Nanobody swaps against ribosomal protein uS17m

The target is small ribosomal subunit protein uS17m from Schizosaccharomyces.

Target sequence: MKLNYVGIVISRAMPKTAKVRVAKEKFHPVVKKYVTQYQNYMVQDDLNCNVGDAVTIQPCRPRSATKRFEIIKILSTANRMSPASEISKE

Starting nanobody, numbered sequentially along the chain: QVQLVESGGGLVQAGGSLRLSCVVSGSVSRILREGWYRQAPGKQRELVAAILMGGILYYVDSVKGRFTISKDNAKKTVYLQMNSLKPEDTADYFCNLNYLGYGFHDVWGQGTQVTVSS

In silico complex, binder last:
């Protein structure tokens, strides 16, 4: 089962490690609506992403106590040169 | 469906100010990044300022303290207040929106020219 998330890189404080923020929708049983909740993941960054990049992350074998995800794709980069872009499907 | 319309560009003297506006039309959910990019002649496009998911602000070093990004959710508008403008700020400025709907969406405006004369 694939549990890929799309998020935004919000920091890169450690080598080959990025913090990626993911927006999740969670059903609120009292309000009976979906609400947006944010979750931060510490992820393996072998693609050397920049803060602000939109990325896809997927589960990987644990690299540390907190690093259970890795970046597999940059969807939109902070240094993008052209508005013409390809949306990759996996 | 989602469109971005920029305004506010123009010619301004060094030291002056401009405020760029980007009106978002259409329905969006789970916004990842709302940002302003710029591209000067002969240079690569660069991210200037962004509101990252959850309200985290980003600025490129060359504009810190001079530019301010903000948004008005009621008007569905993203602003870039540019103060203390310099000739090196001359560029086409583009509004950009990344959001999740059915899949990942990367939407761009047509751009607005900012020219800063010395």
């Amino acid at each position: 089962m694939k549990l890929n998330y799309v998020g935004i890189v919000i920091s890169r404080a450690m080598p080959k490690t990025a913090k990626v923020r993911v927006a999740k929708e969670k059903f609120h049983p009292v309000v009976k609506k979906y609400v947006t909740q944010y979750q931060n993941y510490m992820v393996q960054d072998d693609l050397n992403c920049n803060v602000g990049d939109a990325v896809t992350i997927q589960p990987c074998r644990p690299r540390s106590a907190t690093k259970r995800f890795e970046i597999i794709k940059i969807l939109s980069t902070a240094n993008r040169m052209s508005p013409a872009s390809e949306i990759s499907k996996e | 469906q989602v469109q971005l319309v920029e305004s506010g560009g123009g010619l301004v003297q060094a030291g002056g100010s401009l405020r760029l506006s980007c009106v978002v039309s259409g329905s969006v959910s789970r916004i990842l990044r709302e940002g302003w990019y710029r591209q000067a002649p002969g240079k690569q496009r660069e991210l200037v300022a962004a509101i990252l998911m959850g309200g985290i602000l980003y600025y490129v070093d060359s504009v810190k303290g001079r530019f301010t990004i903000s948004k008005d959710n009621a008007k569905k508008t993203v602003y870039l207040q540019m103060n203390s403008l310099k000739p090196e700020d001359t560029a086409d400025y583009f509004c950009n929106l990344n959001y999740l709907g059915y899949g990942f969406h990367d939407v761009w405006g047509q751009g607005t020219q900012v020219t800063v004369s010395s």

All structures and binding changes described here are computer predictions, not experimental observations.

Candidate 1. Problem: Binder L52, in CDR2, rests against target I8 and G52. What does L52F do? Solution: It ranks about level with the starting design, which remains the baseline. The ring also reaches target I10 and V51, but binder I56 loses I10 and binder Y37 loses its hydrogen bond to the target T77 backbone. Gains and losses across the interface may cancel.

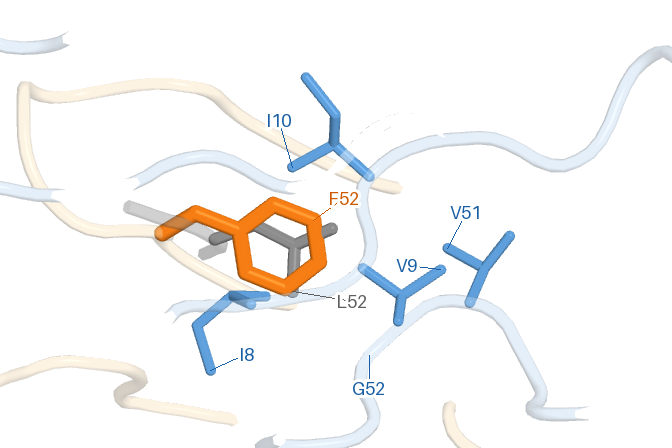
L52F beside target I8, I10, V51 and G52, with the old side chain gray, the new one orange and target residues blue. Here and below, any dashes link polar atoms that lie close in one sampled model; only those that persist from model to model count as bonds in the text.

Candidate 2. Problem: Binder R30, in CDR1, grazes target A23 and E25. Binder M53, in CDR2, contacts target G7, I8, R21, V22, A23 and Y38, and its backbone hydrogen-bonds to R21. How do R30T and M53L fare together? Solution: The pair ranks higher and becomes the baseline. Threonine only brushes A23, while leucine keeps the backbone bond and the contacts with R21, V22, A23 and Y38. The less flexible leucine may suit this patch, but this candidate cannot separate the swaps.

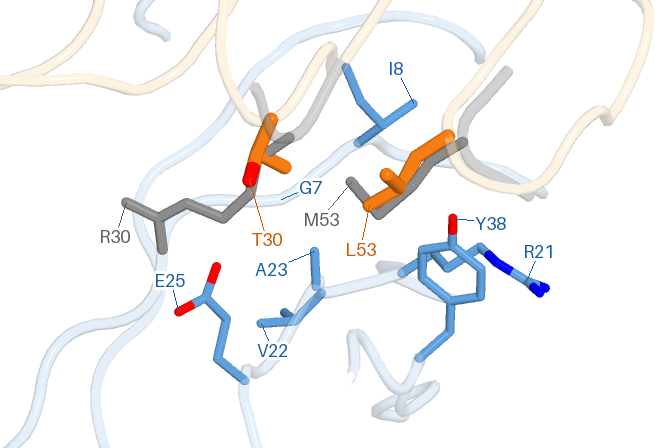
M53L and R30T with target I8, R21, V22, A23, E25 and Y38.

Candidate 3. Problem: Binder L53 now lies against target R21, V22, A23 and Y38. What follows from L53V? Solution: Predicted binding is essentially unchanged, and leucine stays. Valine keeps R21, Y38 and the backbone bond, trading V22 and A23 for target I8. A shorter nonpolar side chain apparently serves about as well.

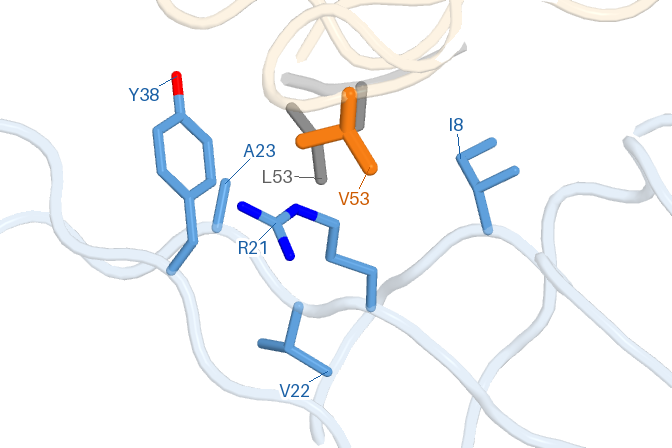
L53V with target I8, R21, V22, A23 and Y38.

Candidate 4. Problem: L53A trims the same binder leucine, which spans target R21 to A23 and Y38, to a methyl group. Where does it rank? Solution: It ranks alongside the baseline and is not adopted. The binder shifts, yet alanine still touches R21 and Y38 and keeps the backbone bond. That bond needs no particular side chain, which may explain the tolerance.

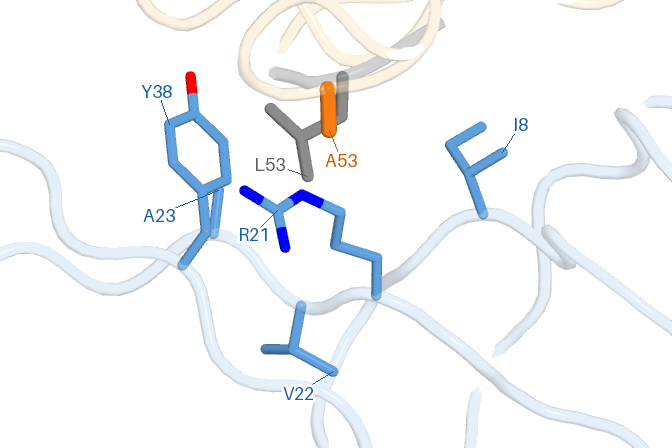
L53A with target I8, R21, V22, A23 and Y38.

Candidate 5. Problem: L53K puts lysine where the binder's leucine meets target R21, V22, A23 and Y38. What is the effect? Solution: This swap is predicted to weaken binding greatly, so the baseline stands. The binder cannot be placed reliably, leaving its new contacts unknown. Plausibly, a positive charge is costly on a largely nonpolar patch beside the positive R21.

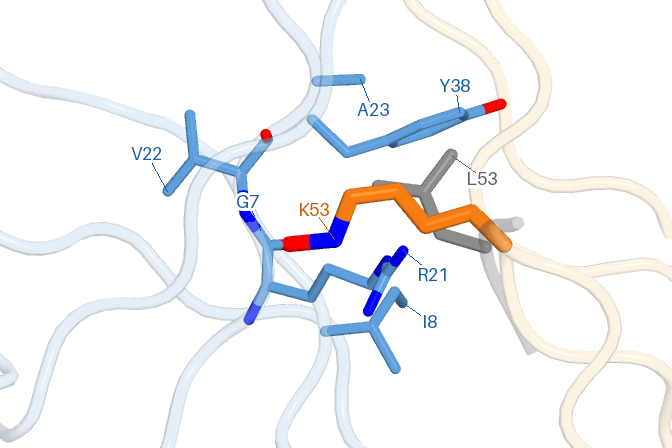
L53K with target G7, I8, R21, V22, A23 and Y38.

Candidate 6. Problem: Binder R33, in CDR1, hydrogen-bonds to target S76 and the backbone of target G52. How does R33K compare? Solution: It ranks far higher and is carried forward. Lysine keeps the G52 bond and lies against target I8 and G52. The binder repositions, moving its L52 from target G52 to I10, while the bonds from position 33 to S76 and from binder Y37 to target T77 disappear. The slimmer lysine may allow a fit that outweighs those losses.

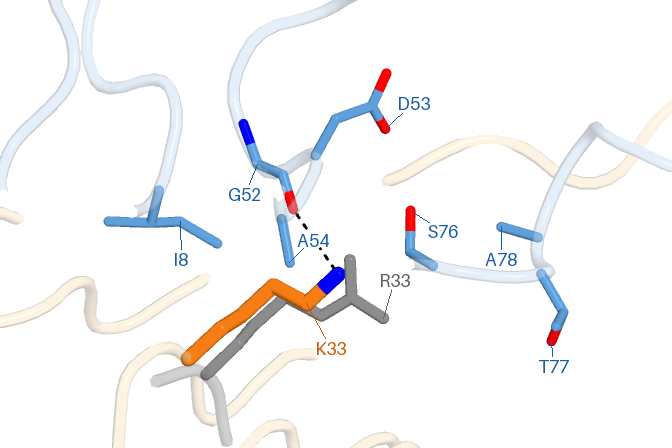
R33K with target I8, G52, S76, T77 and A78.

Candidate 7. Problem: Binder Y58, in CDR2, touches target V51, and binder L100, in CDR3, touches target V6. What happens with Y58F plus L100Y? Solution: Expected affinity hardly moves, and neither swap is kept. Each new ring meets the same valine as its predecessor, while binder L32 loses target I8. Both sites may simply need nonpolar surface, although opposing effects could be hidden in the pair.

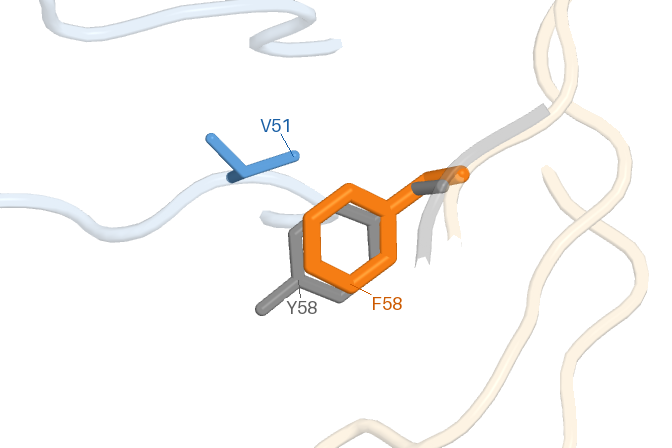
Y58F with target V51.

Candidate 8. Problem: Binder L32, in CDR1, leans on target I8. What does L32E do? Solution: The swap is expected to reduce affinity and is dropped. Glutamate still reaches I8, but binder K33 no longer does. A carboxylate is probably a poor neighbor for isoleucine, and it may also disturb the adjacent lysine.

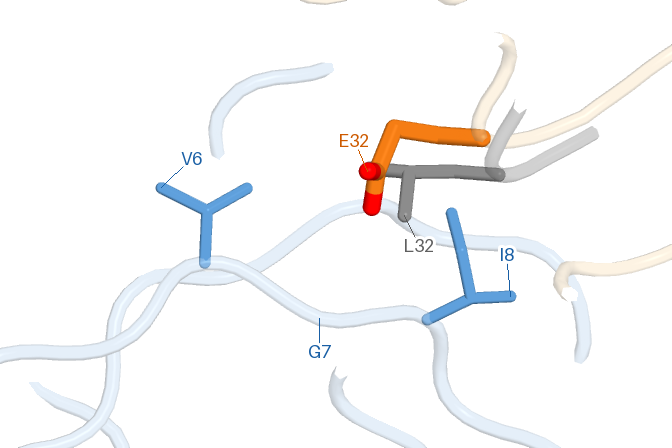
L32E with target V6, G7 and I8.

Candidate 9. Problem: Binder T30 makes only glancing contact with target A23. How does T30V, exchanging a hydroxyl for a methyl, fare? Solution: The ranking is about the same, so threonine remains. Valine is just as marginal a partner for A23, suggesting that this position lies too near the edge for polarity to matter.

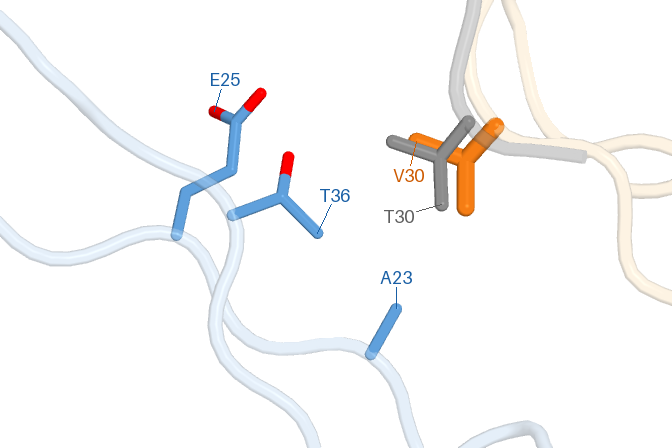
T30V with target A23, E25 and T36.

Candidate 10. Problem: Binder G54, in CDR2, scarcely reaches target R21 and Y38. What comes of adding a side chain with G54Q? Solution: The candidate ranks lower, and glycine is retained. Glutamine contacts both residues and hydrogen-bonds to R21, while binder L32 loses target I8. The added contacts do not explain the decline; perhaps the loop needs a backbone shape that glycine adopts more easily.

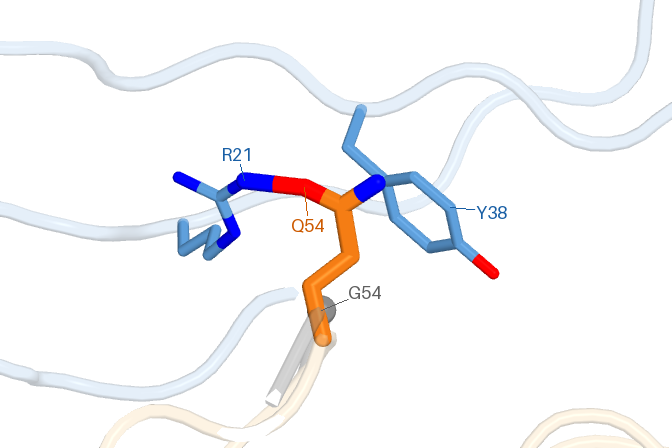
G54Q with target R21 and Y38.

Candidate 11. Problem: In the current baseline, binder L52 touches target I10. What does L52F do in this setting? Solution: No appreciable change in binding is predicted, and leucine stays. Phenylalanine covers target I8, I10, V51 and G52, but binder L32 loses I8 and binder I56 loses I10. As in candidate 1, the ring seems to take over surface that its neighbors already cover.

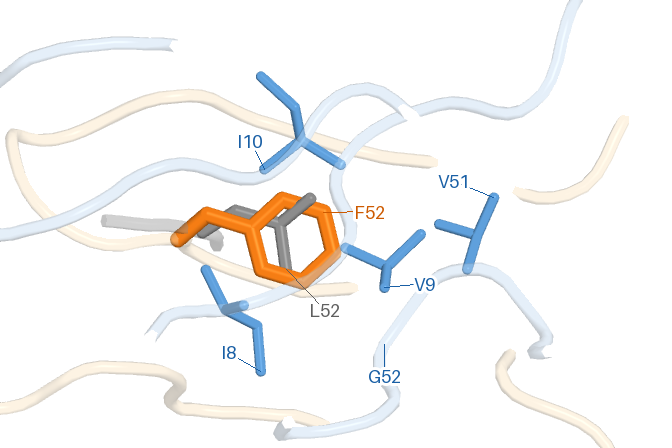
L52F with target I8, V9, I10, V51 and G52.

Candidate 12. Problem: Binder L32 and L100 contact target I8 and V6, respectively. Where does L32R combined with L100Y rank? Solution: It ranks far lower and is discarded. Both replacements keep their partners, but binder K33 loses I8, as it does with L32E. Candidates 7 and 8 make a charge at position 32 a plausible cause, though neither of these swaps is tested alone.

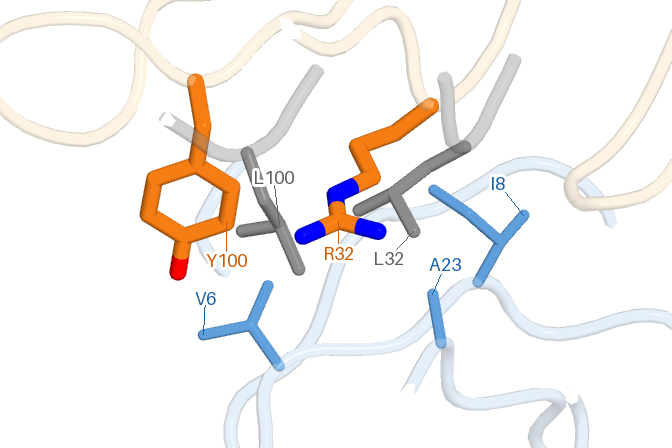
L32R and L100Y with target V6, I8 and A23.

Candidate 13. Problem: L52G removes the binder leucine side chain that sits against target I10. What is the result? Solution: A large reduction in affinity is expected, and the baseline holds. Glycine makes no lasting target contact, the binder shifts, and binder I56 also loses I10. Since leucine and phenylalanine both serve here, nonpolar bulk probably seats CDR2 on the target.

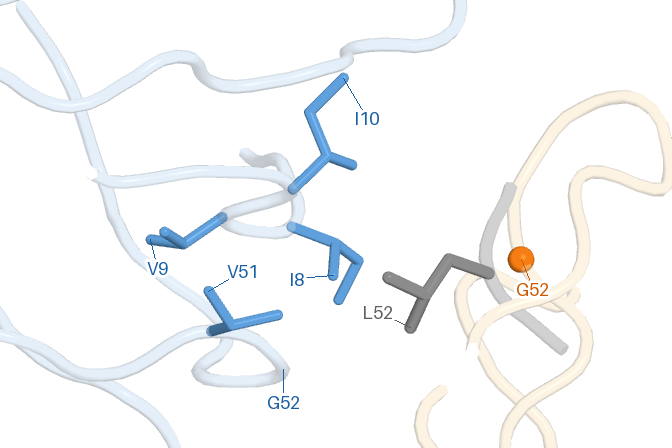
L52G with target I8, V9, I10, V51 and G52.

Candidate 14. Problem: Binder D106, in CDR3, touches target S76. D106E keeps the charge and adds a methylene group. How does it compare? Solution: It is predicted to strengthen binding and joins the baseline. Glutamate contacts target S76 and T77, hydrogen-bonding to both the backbone and side chain of T77. The extra length likely brings the carboxylate within reach of these donors.

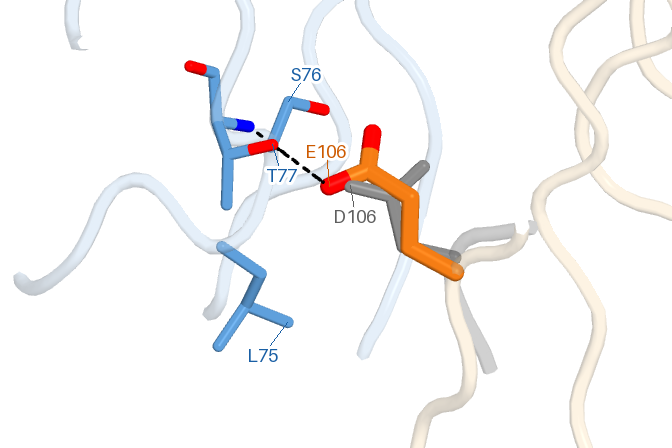
D106E with target L75, S76 and T77.

Candidate 15. Problem: Binder T30 still skims target A23. What happens when T30R restores the starting residue? Solution: The candidate ranks about even with the baseline, which keeps threonine. Arginine finds no stable partner, and binder L32 and Q39 lose their contacts with target I8 and S82 at little apparent cost. This reversal points to M53L as the useful swap in candidate 2, although the background has since changed.

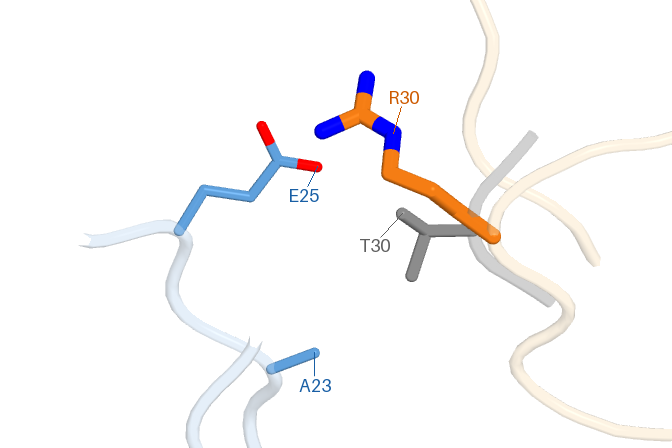
T30R with target A23 and E25.

Candidate 16. Problem: Binder I56, in CDR2, lies against target I10 and R21. What does its isomer do in I56L? Solution: Affinity is expected to stay about the same, and isoleucine is kept. Leucine holds I10 but gives up R21, and binder L52 loses target I8. Those particular contacts seem dispensable while I10 remains covered.

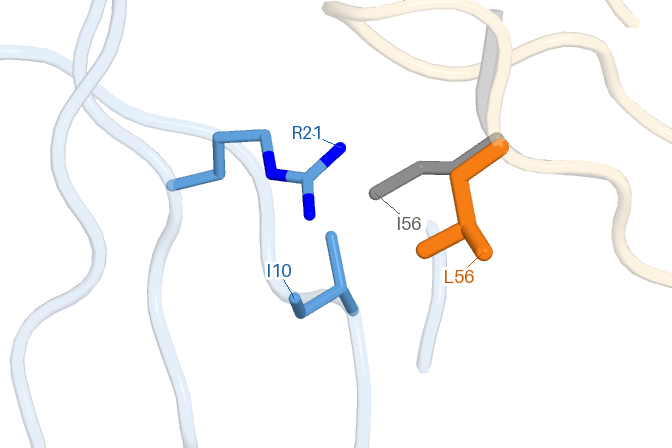
I56L with target I10 and R21.

The best design overall is candidate 14, which carries R30T, R33K, M53L and D106E. It ranks far higher than the starting nanobody, and its interface is predicted with confidence.

Final sequence: QVQLVESGGGLVQAGGSLRLSCVVSGSVSTILKEGWYRQAPGKQRELVAAILLGGILYYVDSVKGRFTISKDNAKKTVYLQMNSLKPEDTADYFCNLNYLGYGFHEVWGQGTQVTVSS

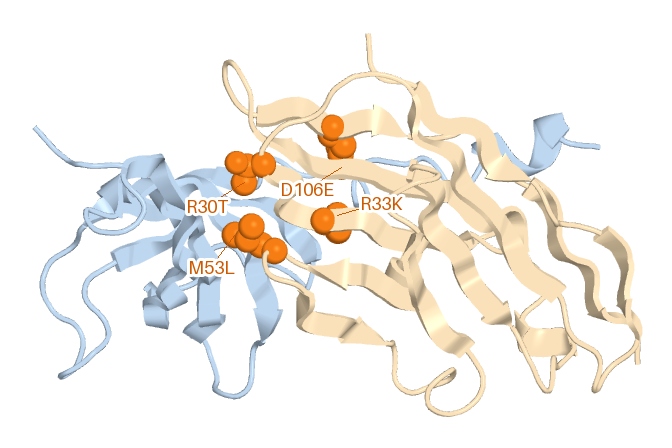
The whole final complex, with the target pale blue, the binder pale orange and the side chains that differ from the start as orange spheres.

The predictions favor a binder that covers the target's nonpolar V6, I8 and I10 with nonpolar side chains. On the binder, that means leucine at 32, leucine or phenylalanine at 52, and isoleucine or leucine at 56, with L100 against target V6. At 33, lysine is strongly preferred to arginine, lying against target I8 while bonding to the target G52 backbone. Position 53 bonds through its backbone to target R21 and accepts leucine, valine or alanine.

Around target S76 and T77, the predictions favor polar groups with enough reach, especially glutamate at binder 106. Binder N98 and W108 also hydrogen-bond there, binder F104 covers target A54 and L75, and the binder's framework D92 forms a salt bridge with target K89, though no swap tests these residues. Binder position 30 appears to matter little.

The choices to avoid, on these predictions, are lysine at binder 53, glycine at 52, glutamine in place of glycine at 54, and glutamate or probably arginine at 32. Extra contacts at one residue do not ensure a higher rank, so each swap is best judged together with what its neighbors gain or lose.